Minibinder design against an Acidobacteriota SH3 protein

The target is the ligand-binding protein SH3 from an Acidobacteriota bacterium, possibly a single domain of it: MQTPHRKVRIKLEHRIEYPDPIRVEAGERVNVGREDADSPGWKWCKAADGREGWVPVELLSGEGAEATVLQDYSARELEVRPGEEVIVEEARHDWLLVRNGEGKRGWIPAWNTEPL

The starting design is a helical minibinder of 93 residues: EEELEEIRYYLEPDPGRRRYTFLISVYRYAQRTGNRRLLRLVRIALFFHRIYFRRFIEAEEEGNEELYERLREEYRRLKRFMKRILLRIVRSD

In silico complex, binder last:
Amino acid sequence: MQTPHRKVRIKLEHRIEYPDPIRVEAGERVNVGREDADSPGWKWCKAADGREGWVPVELLSGEGAEATVLQDYSARELEVRPGEEVIVEEARHDWLLVRNGEGKRGWIPAWNTEPL
Amino acid sequence: EEELEEIRYYLEPDPGRRRYTFLISVYRYAQRTGNRRLLRLVRIALFFHRIYFRRFIEAEEEGNEELYERLREEYRRLKRFMKRILLRIVRSD
């Protein structure tokens, strides 16, 4: 018997205005900025290619102005509209990594969703 | 739509991804559902956002880093408070 992935329904829309946020692979080094006091657990990082974005603190090795990324990670967000159902693949610090019916993946705020 | 453009104007990205997209999402929800209470609260949140944004600029122009950081903390607390209220209404709607 397979355990189905958790599904949620979108109540509040989410739009992205930042089309090319940070994307890194395990072992990459990044510059680490401040943690967002409004969203604990996320630090603003800048990759060598100049892309920037929020990275979960648990994916950064060490404490300082530079860190090694511990696993592949993309800050890509997903646009979603009310009524959509999406599959939750990860949850980190009040955000969900989801996959829609078209197979696209990205982060959305957990508070934009409701249980089925 | 003029309110939505004003909200986006004040949500300049520093730090980028944490733009006040929550407020925009609630605004669009309230418009779609005709929820006047939410629309009124969004306007109140926008009013305070506008006030704090002006104060940030003034503190920055005066080189008053301590005031700037204090204002950011005050505004962060206000945003959390407003988020809690708005979500309660959305979830009960």

The site on the target includes a loop from Lys11 to Tyr18, an acidic loop around Asp38, and exposed tryptophans such as Trp44 and Trp111. The binder faces it mainly with helices 2 and 4. Nothing here is measured, as all structures and effects on binding come from computation. Edits are always to the binder, and each round is compared with the current lead, initially the starting design.

Round 1 makes Thr21Gln/Arg72Tyr, in helices 2 and 4, where neither old residue has a steady target contact. The pair is predicted to be advantageous and becomes the current lead. Gln21 packs against the target's His14, Arg15 and Glu17, hydrogen-bonding to His14 and the Arg15 backbone, while Tyr72 only grazes the target. Glutamine's longer polar side chain plausibly reaches a loop that threonine cannot, though neither edit is tested alone.

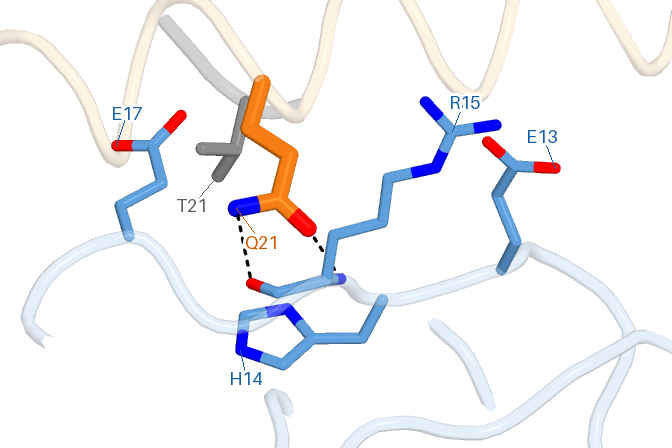
Thr21Gln beside the target's Glu13, His14, Arg15 and Glu17, with the old side chain gray, the new one orange and target residues blue. Throughout, dashed lines are the polar contacts of just the one model drawn; the text counts only contacts that most of the models share.

Round 2 tries Arg76Trp/Val90Asp in helix 4. Arg76 rests on the target's Ala37; Val90 packs against its Lys11 and Leu12, with a backbone hydrogen bond to Lys11. The combination is predicted to be severely damaging, and no reliable pose emerges. A charge beside the target's leucine may be costly, as may tryptophan's bulk.

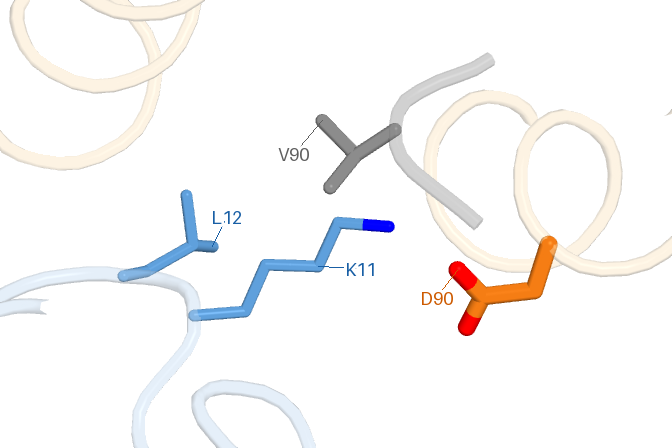
Val90Asp laid onto the earlier pose, with the target's Lys11 and Leu12.

Round 3 combines Arg8Ile/Phe22Leu/Leu87Pro. Arg8, in helix 1, lies near the like charge of the target's Arg15, while Phe22 and Leu87 both pack on the target's Trp111. The predicted effect is very damaging, leaving the binder's placement uncertain. Proline could disrupt helix 4, and leucine offers the tryptophan less surface than phenylalanine does.

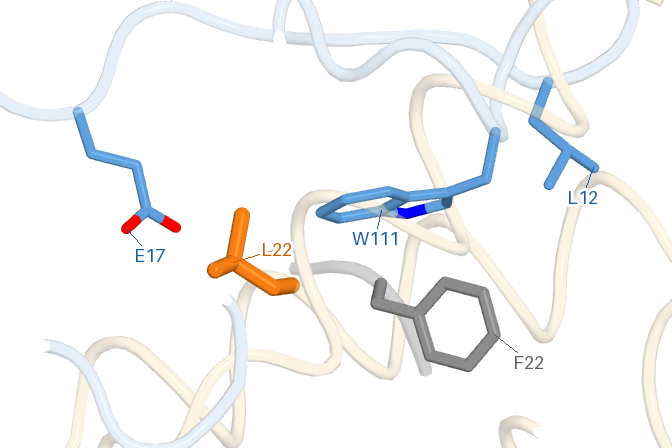
Phe22Leu laid onto the earlier pose, with the target's Leu12, Glu17 and Trp111.

Round 4 shortens a helix 4 side chain that has no steady target contact, with Glu69Asp. This is predicted to be tolerated, making no real difference, and is not kept. Asp69 also lacks a lasting partner and preserves the charge.

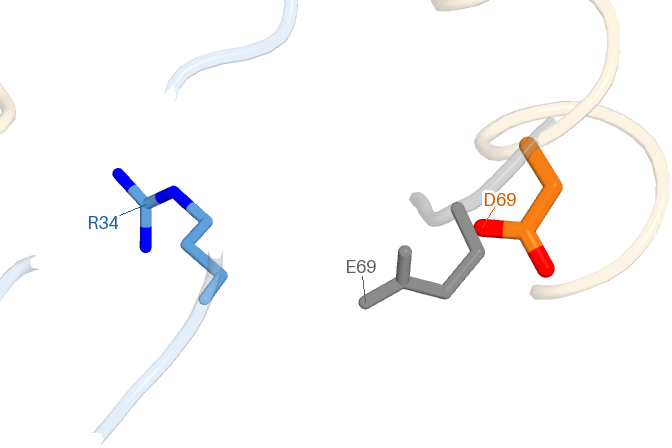
Glu69Asp with the target's Arg34.

Round 5 introduces Arg28Gln/Tyr29Gln in helix 2. Arg28 forms a salt bridge with the target's Glu13, close to its Arg15, and Tyr29 lies against its Lys11 and Leu12. Together the edits are predicted to be damaging. Gln28 scarcely reaches Glu13, and Gln29 retains only Leu12. Losing the bridge and the aromatic surface probably outweighs any relief from repulsion by Arg15.

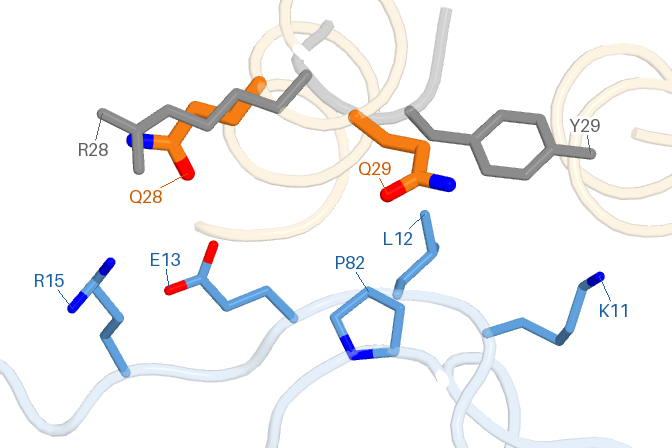
Arg28Gln/Tyr29Gln with the target's Lys11, Leu12, Glu13, Arg15 and Pro82.

Round 6 tests Lys79Tyr in helix 4, where the lysine now only brushes the target's Asp38. The edit is predicted to be advantageous and joins the current lead. Tyr79 packs on Asp38, and the pose shifts so that the binder's Pro13 meets the target's Trp44. A broad ring may fit here better than a flexible, loosely paired charge.

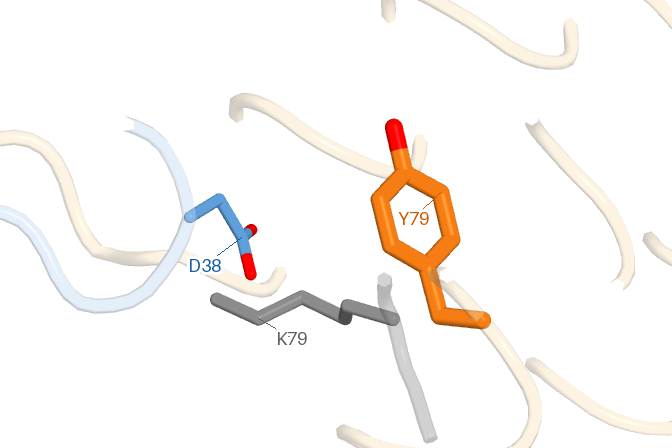
Lys79Tyr with the target's Asp38.

Round 7 makes Tyr10Phe/Pro13Lys/Arg17Lys. Tyr10 in helix 1 and Arg17 in helix 2 just graze the target near its Glu17. Between them, the loop residue Pro13 packs on the target's Trp44 and Trp54 and makes a backbone hydrogen bond to its Arg34. The set is predicted to be tolerated, with no gain, so the lead stands. Phe10 has no steady contact and Lys13 only skims Arg34, but Lys17 forms a salt bridge with the target's Glu17, perhaps offsetting those losses.

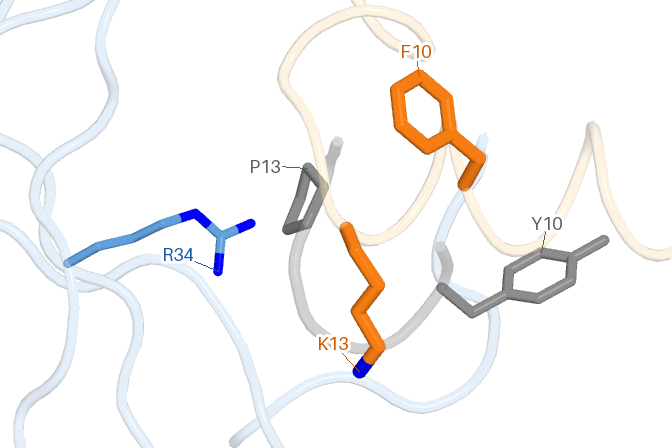
Pro13Lys and Tyr10Phe with the target's Arg34, the old binder laid onto the new pose.

Round 8 changes that same tryptophan-facing proline alone, with Pro13Tyr. The prediction is that this is strongly damaging. The pose moves, and Tyr13 finds no steady partner. The loss of proline's packing, with no new salt bridge to compensate, is a likely cause.

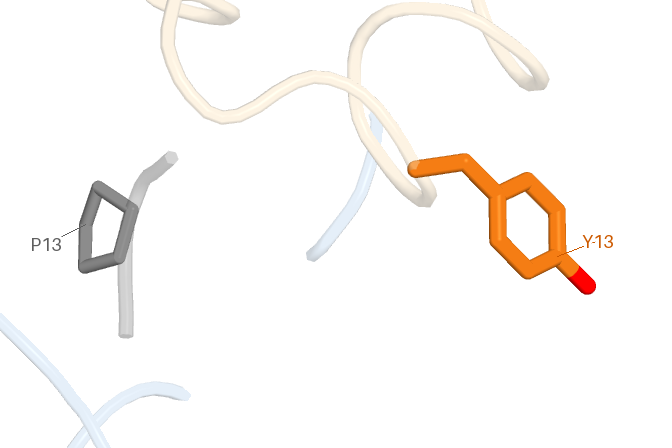
Pro13Tyr, with the old binder laid onto the new pose and no target residue close enough to draw.

Round 9 applies Arg76Ala/Leu87Ala/Val90Arg along helix 4. The old residues respectively brush the target's Ala37 and Asp38, pack on its Trp111, and lie against its Lys11 and Leu12. These edits are predicted to be highly damaging. Ala76 grazes Ala37, and Ala87 still meets Trp111. Arg90 hydrogen-bonds to the Trp111 backbone but leaves Leu12 and brings positive charge near Lys11. Repulsion and thinner hydrophobic packing may both contribute.

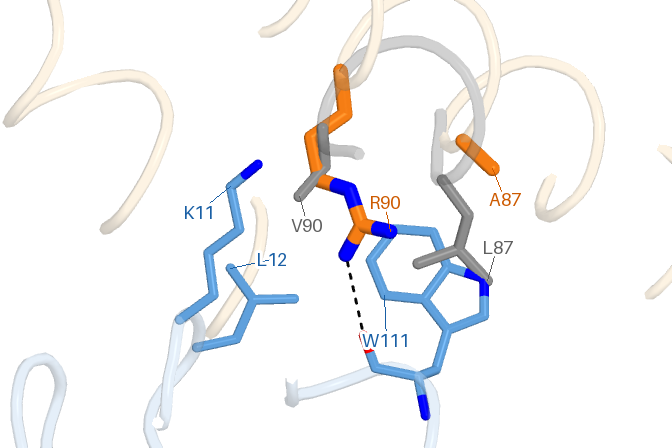
Val90Arg and Leu87Ala with the target's Lys11, Leu12 and Trp111.

Round 10 tries Leu87Tyr by itself, replacing a leucine that sits on the target's Trp111. It is predicted to be very damaging. Tyr87 still packs there, yet the binder's Pro13 loses the target's Trp44. The larger ring may disturb how the whole binder sits, which suggests that this spot needs a side chain of about leucine's size and shape.

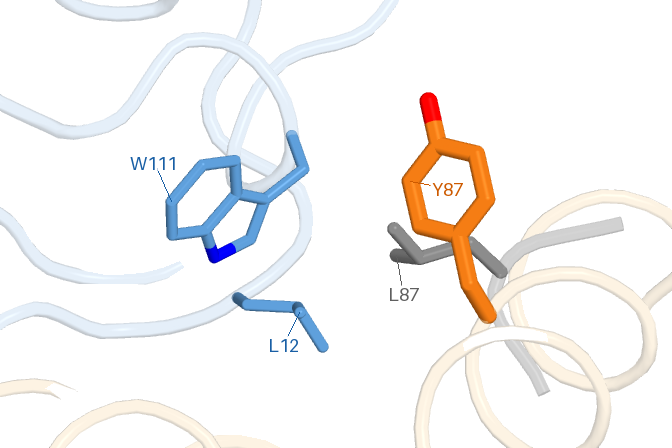
Leu87Tyr with the target's Leu12 and Trp111.

Round 11 combines Arg19Leu/Arg76Val/Lys83Arg. Arg19, in helix 2, has a salt bridge to the target's Asp38, Arg76 lightly touches its Ala37 and Asp38, and Lys83 packs on its Trp111. A heavily damaging effect is predicted. Leu19 loses contact, Val76 packs on Ala37, and Arg83 takes up a bridge to Asp38 while keeping Trp111. The binder's Arg18 also switches from the target's Glu77 to its Asp36. The new charge pairs may be poor substitutes for the old.

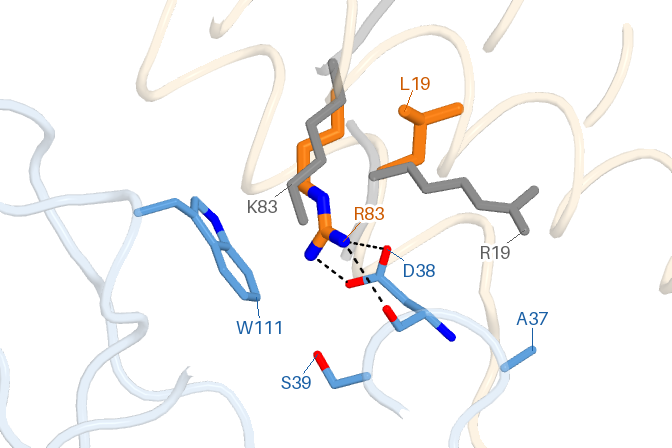
Lys83Arg and Arg19Leu with the target's Ala37, Asp38, Ser39 and Trp111.

Round 12 brings Tyr9Arg/Asp14Gln/Arg17Tyr. Tyr9 in helix 1 and Asp14 in the following loop have no steady target contacts, and Arg17 only skims the target's Glu17. The trio is predicted to be advantageous and is carried forward. In a shifted pose, Gln14 and Tyr17 pack on the target's Tyr18 and Trp44, and Tyr17 also packs on and hydrogen-bonds to its Trp54. Arg9 makes no steady contact. The binder's Arg8 gains a bridge to the target's Glu17, and Arg18 trades the target's Glu77 for its Asp36 and Trp54. Better coverage of the aromatic patch probably helps, though the credit cannot be divided.

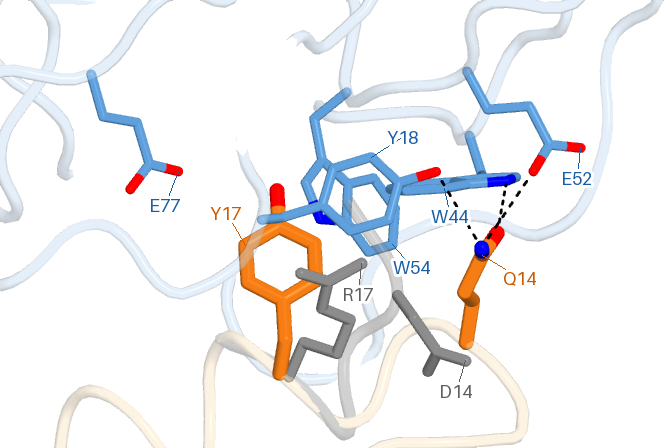
Arg17Tyr and Asp14Gln with the target's Tyr18, Trp44 and Trp54, the old binder laid onto the new pose.

Round 13 makes Pro13Leu/Phe47Arg/Tyr79Phe. Pro13 now has no steady target contact, nor does Phe47 in helix 3, while Tyr79 packs on the target's Asp38. This set is predicted to be damaging. Phe79 keeps that packing and the other two stay out of contact, so the interface offers no explanation.

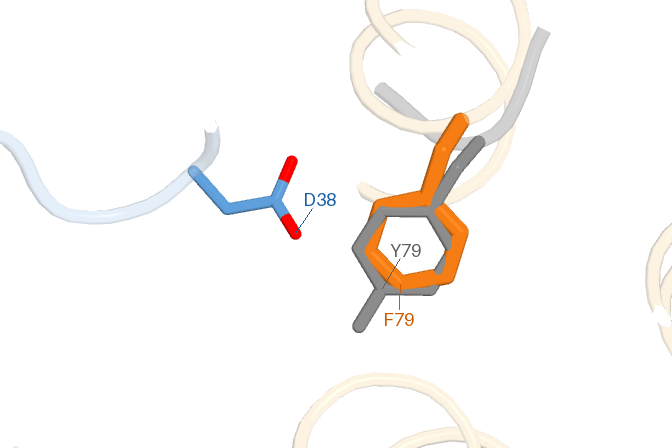
Tyr79Phe with the target's Asp38.

Round 14 reverses a charge with Glu60Lys, at a helix 3 position without steady target contact. The reversal is predicted to be damaging. Lys60 stays clear too, but the binder's Tyr17 leaves the target's Trp44 and Trp54 for its Glu17. How the edit causes this is unclear.

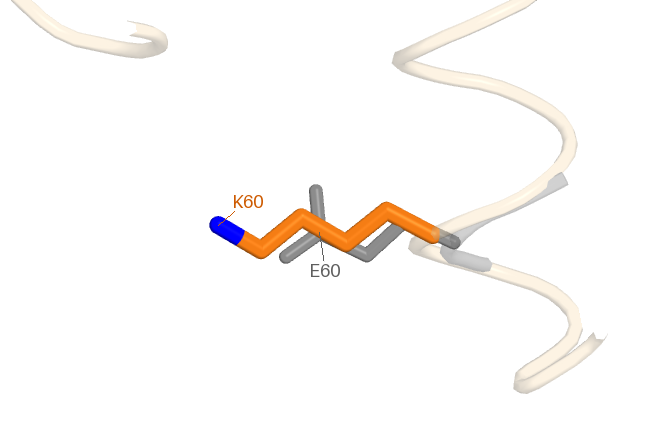
Glu60Lys, with the old binder laid onto the new pose and no target residue close enough to draw.

Round 15 pairs Leu78Ile/Tyr79Phe in helix 4, where only the tyrosine steadily touches the target, at Asp38. Both together are predicted to be tolerated, leaving the current lead in place. Phe79 packs on Asp38 and Ile78 gains no partner, suggesting that the ring at 79 matters more than its hydroxyl.

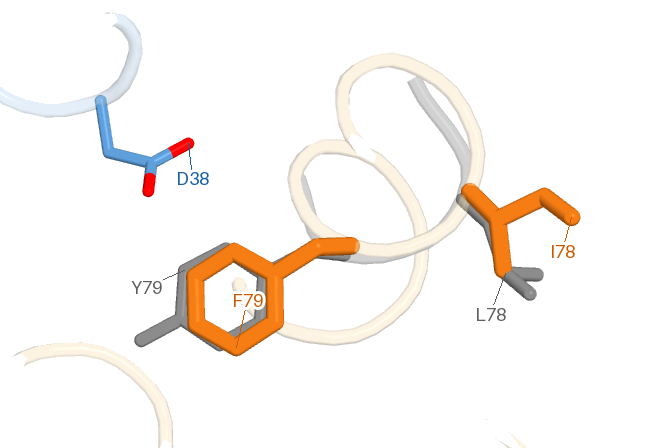
Leu78Ile/Tyr79Phe with the target's Asp38.

Round 16 isolates Pro13Leu, at the loop position that no longer holds a target contact. Alone, it is predicted to be severely damaging. Leu13 makes no steady contact either, but the binder's Gln14 and Tyr17 lose the target's Trp44, and Arg8 loses its bridge to the target's Glu17. Proline may stiffen the loop and position its neighbors, although the milder outcomes in rounds 7 and 13 suggest that the cost depends on accompanying edits.

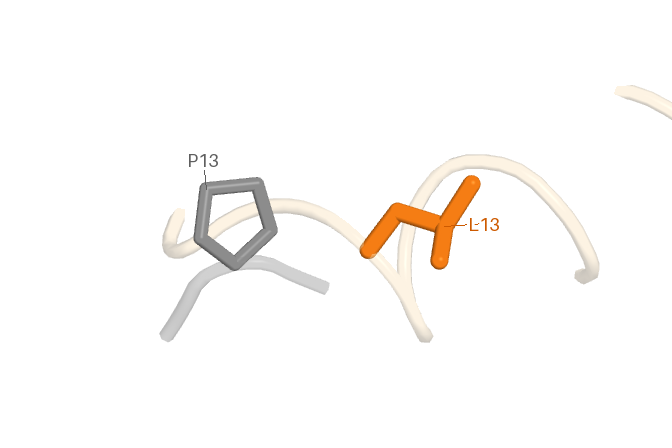
Pro13Leu, with no target residue close enough to draw.

Round 17 tests Tyr27Leu at a helix 2 position lacking steady target contact. The swap is predicted to be damaging. Leu27 gains no contact, while the binder's Gln14, Tyr20 and Gln21 lose packing on the target's Trp44, Glu17 and His14, respectively. The tyrosine may support the helix from within the binder.

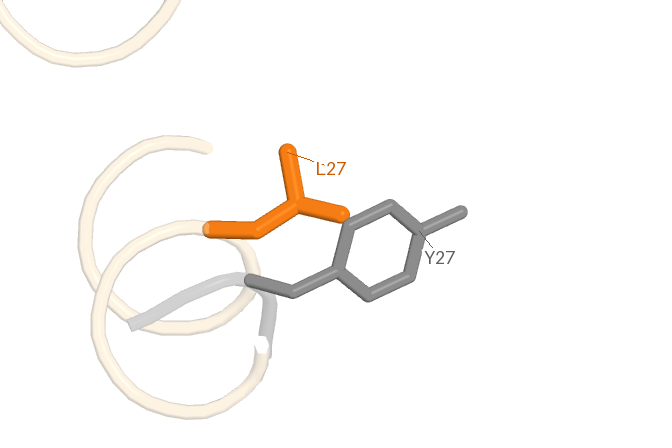
Tyr27Leu, with no target residue close enough to draw.

Round 18 tries Gln21Tyr/Tyr29Gln/Lys83Tyr. Gln21 packs on the target's His14 and Glu17 and hydrogen-bonds to its Glu77 and Arg15 backbone; Tyr29 covers its Lys11 and Leu12, and Lys83 its Trp111. The outcome is predicted to be very damaging, with no dependable pose. Tyrosine probably cannot reproduce glutamine's hydrogen bonds, but any of the three edits could contribute.

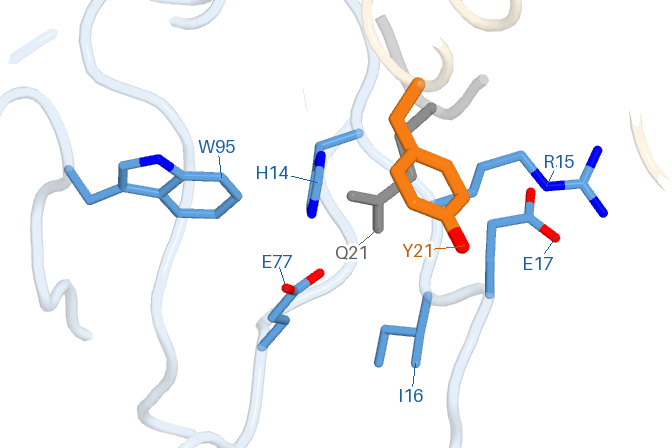
Gln21Tyr with the target's His14, Arg15, Ile16, Glu17, Glu77 and Trp95.

The best design overall comes from round 12 and carries Tyr9Arg/Asp14Gln/Arg17Tyr/Thr21Gln/Arg72Tyr/Lys79Tyr. It is predicted to be a large improvement on the start, with a confidently modelled interface: EEELEEIRRYLEPQPGYRRYQFLISVYRYAQRTGNRRLLRLVRIALFFHRIYFRRFIEAEEEGNEELYERLYEEYRRLYRFMKRILLRIVRSD

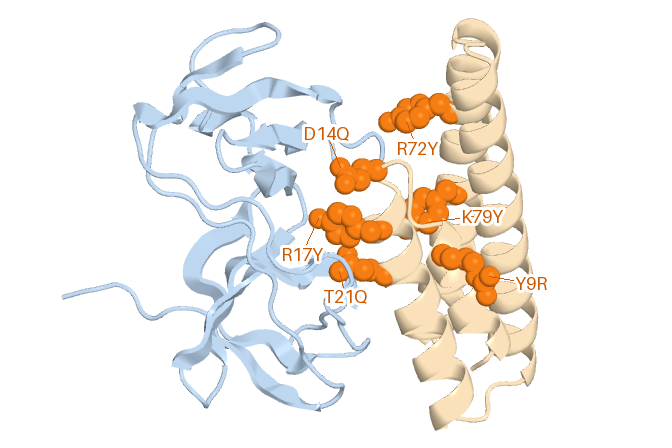
The whole final complex, with the target pale blue, the binder pale orange and side chains that differ from the start as orange spheres.

Against this target, the predictions favor covering the exposed aromatic residues. The binder's Gln14, Pro15, Tyr17 and Arg18 cover the patch around the target's Tyr18, Trp44 and Trp54, while Phe22, Lys83 and Leu87 meet its Trp111. The target's Lys11 and Leu12 suit an aromatic residue at binder position 29 and a small hydrophobic one at 90. The favored designs also have a hydrogen-bonding glutamine at 21 and a ring at 79, either tyrosine or phenylalanine. Arginines at 8, 18, 19 and 32 pair with the target's Glu17, Asp36, Asp38 and Glu13, respectively.

The predictions argue against tyrosine at binder position 87 and, less directly because other edits came along, against charge at 90, glutamine at 29 and replacing Arg76. They also favor keeping the binder's Pro13, Tyr27 and Glu60, which have no steady target contact in the best design but appear to help other residues hold theirs.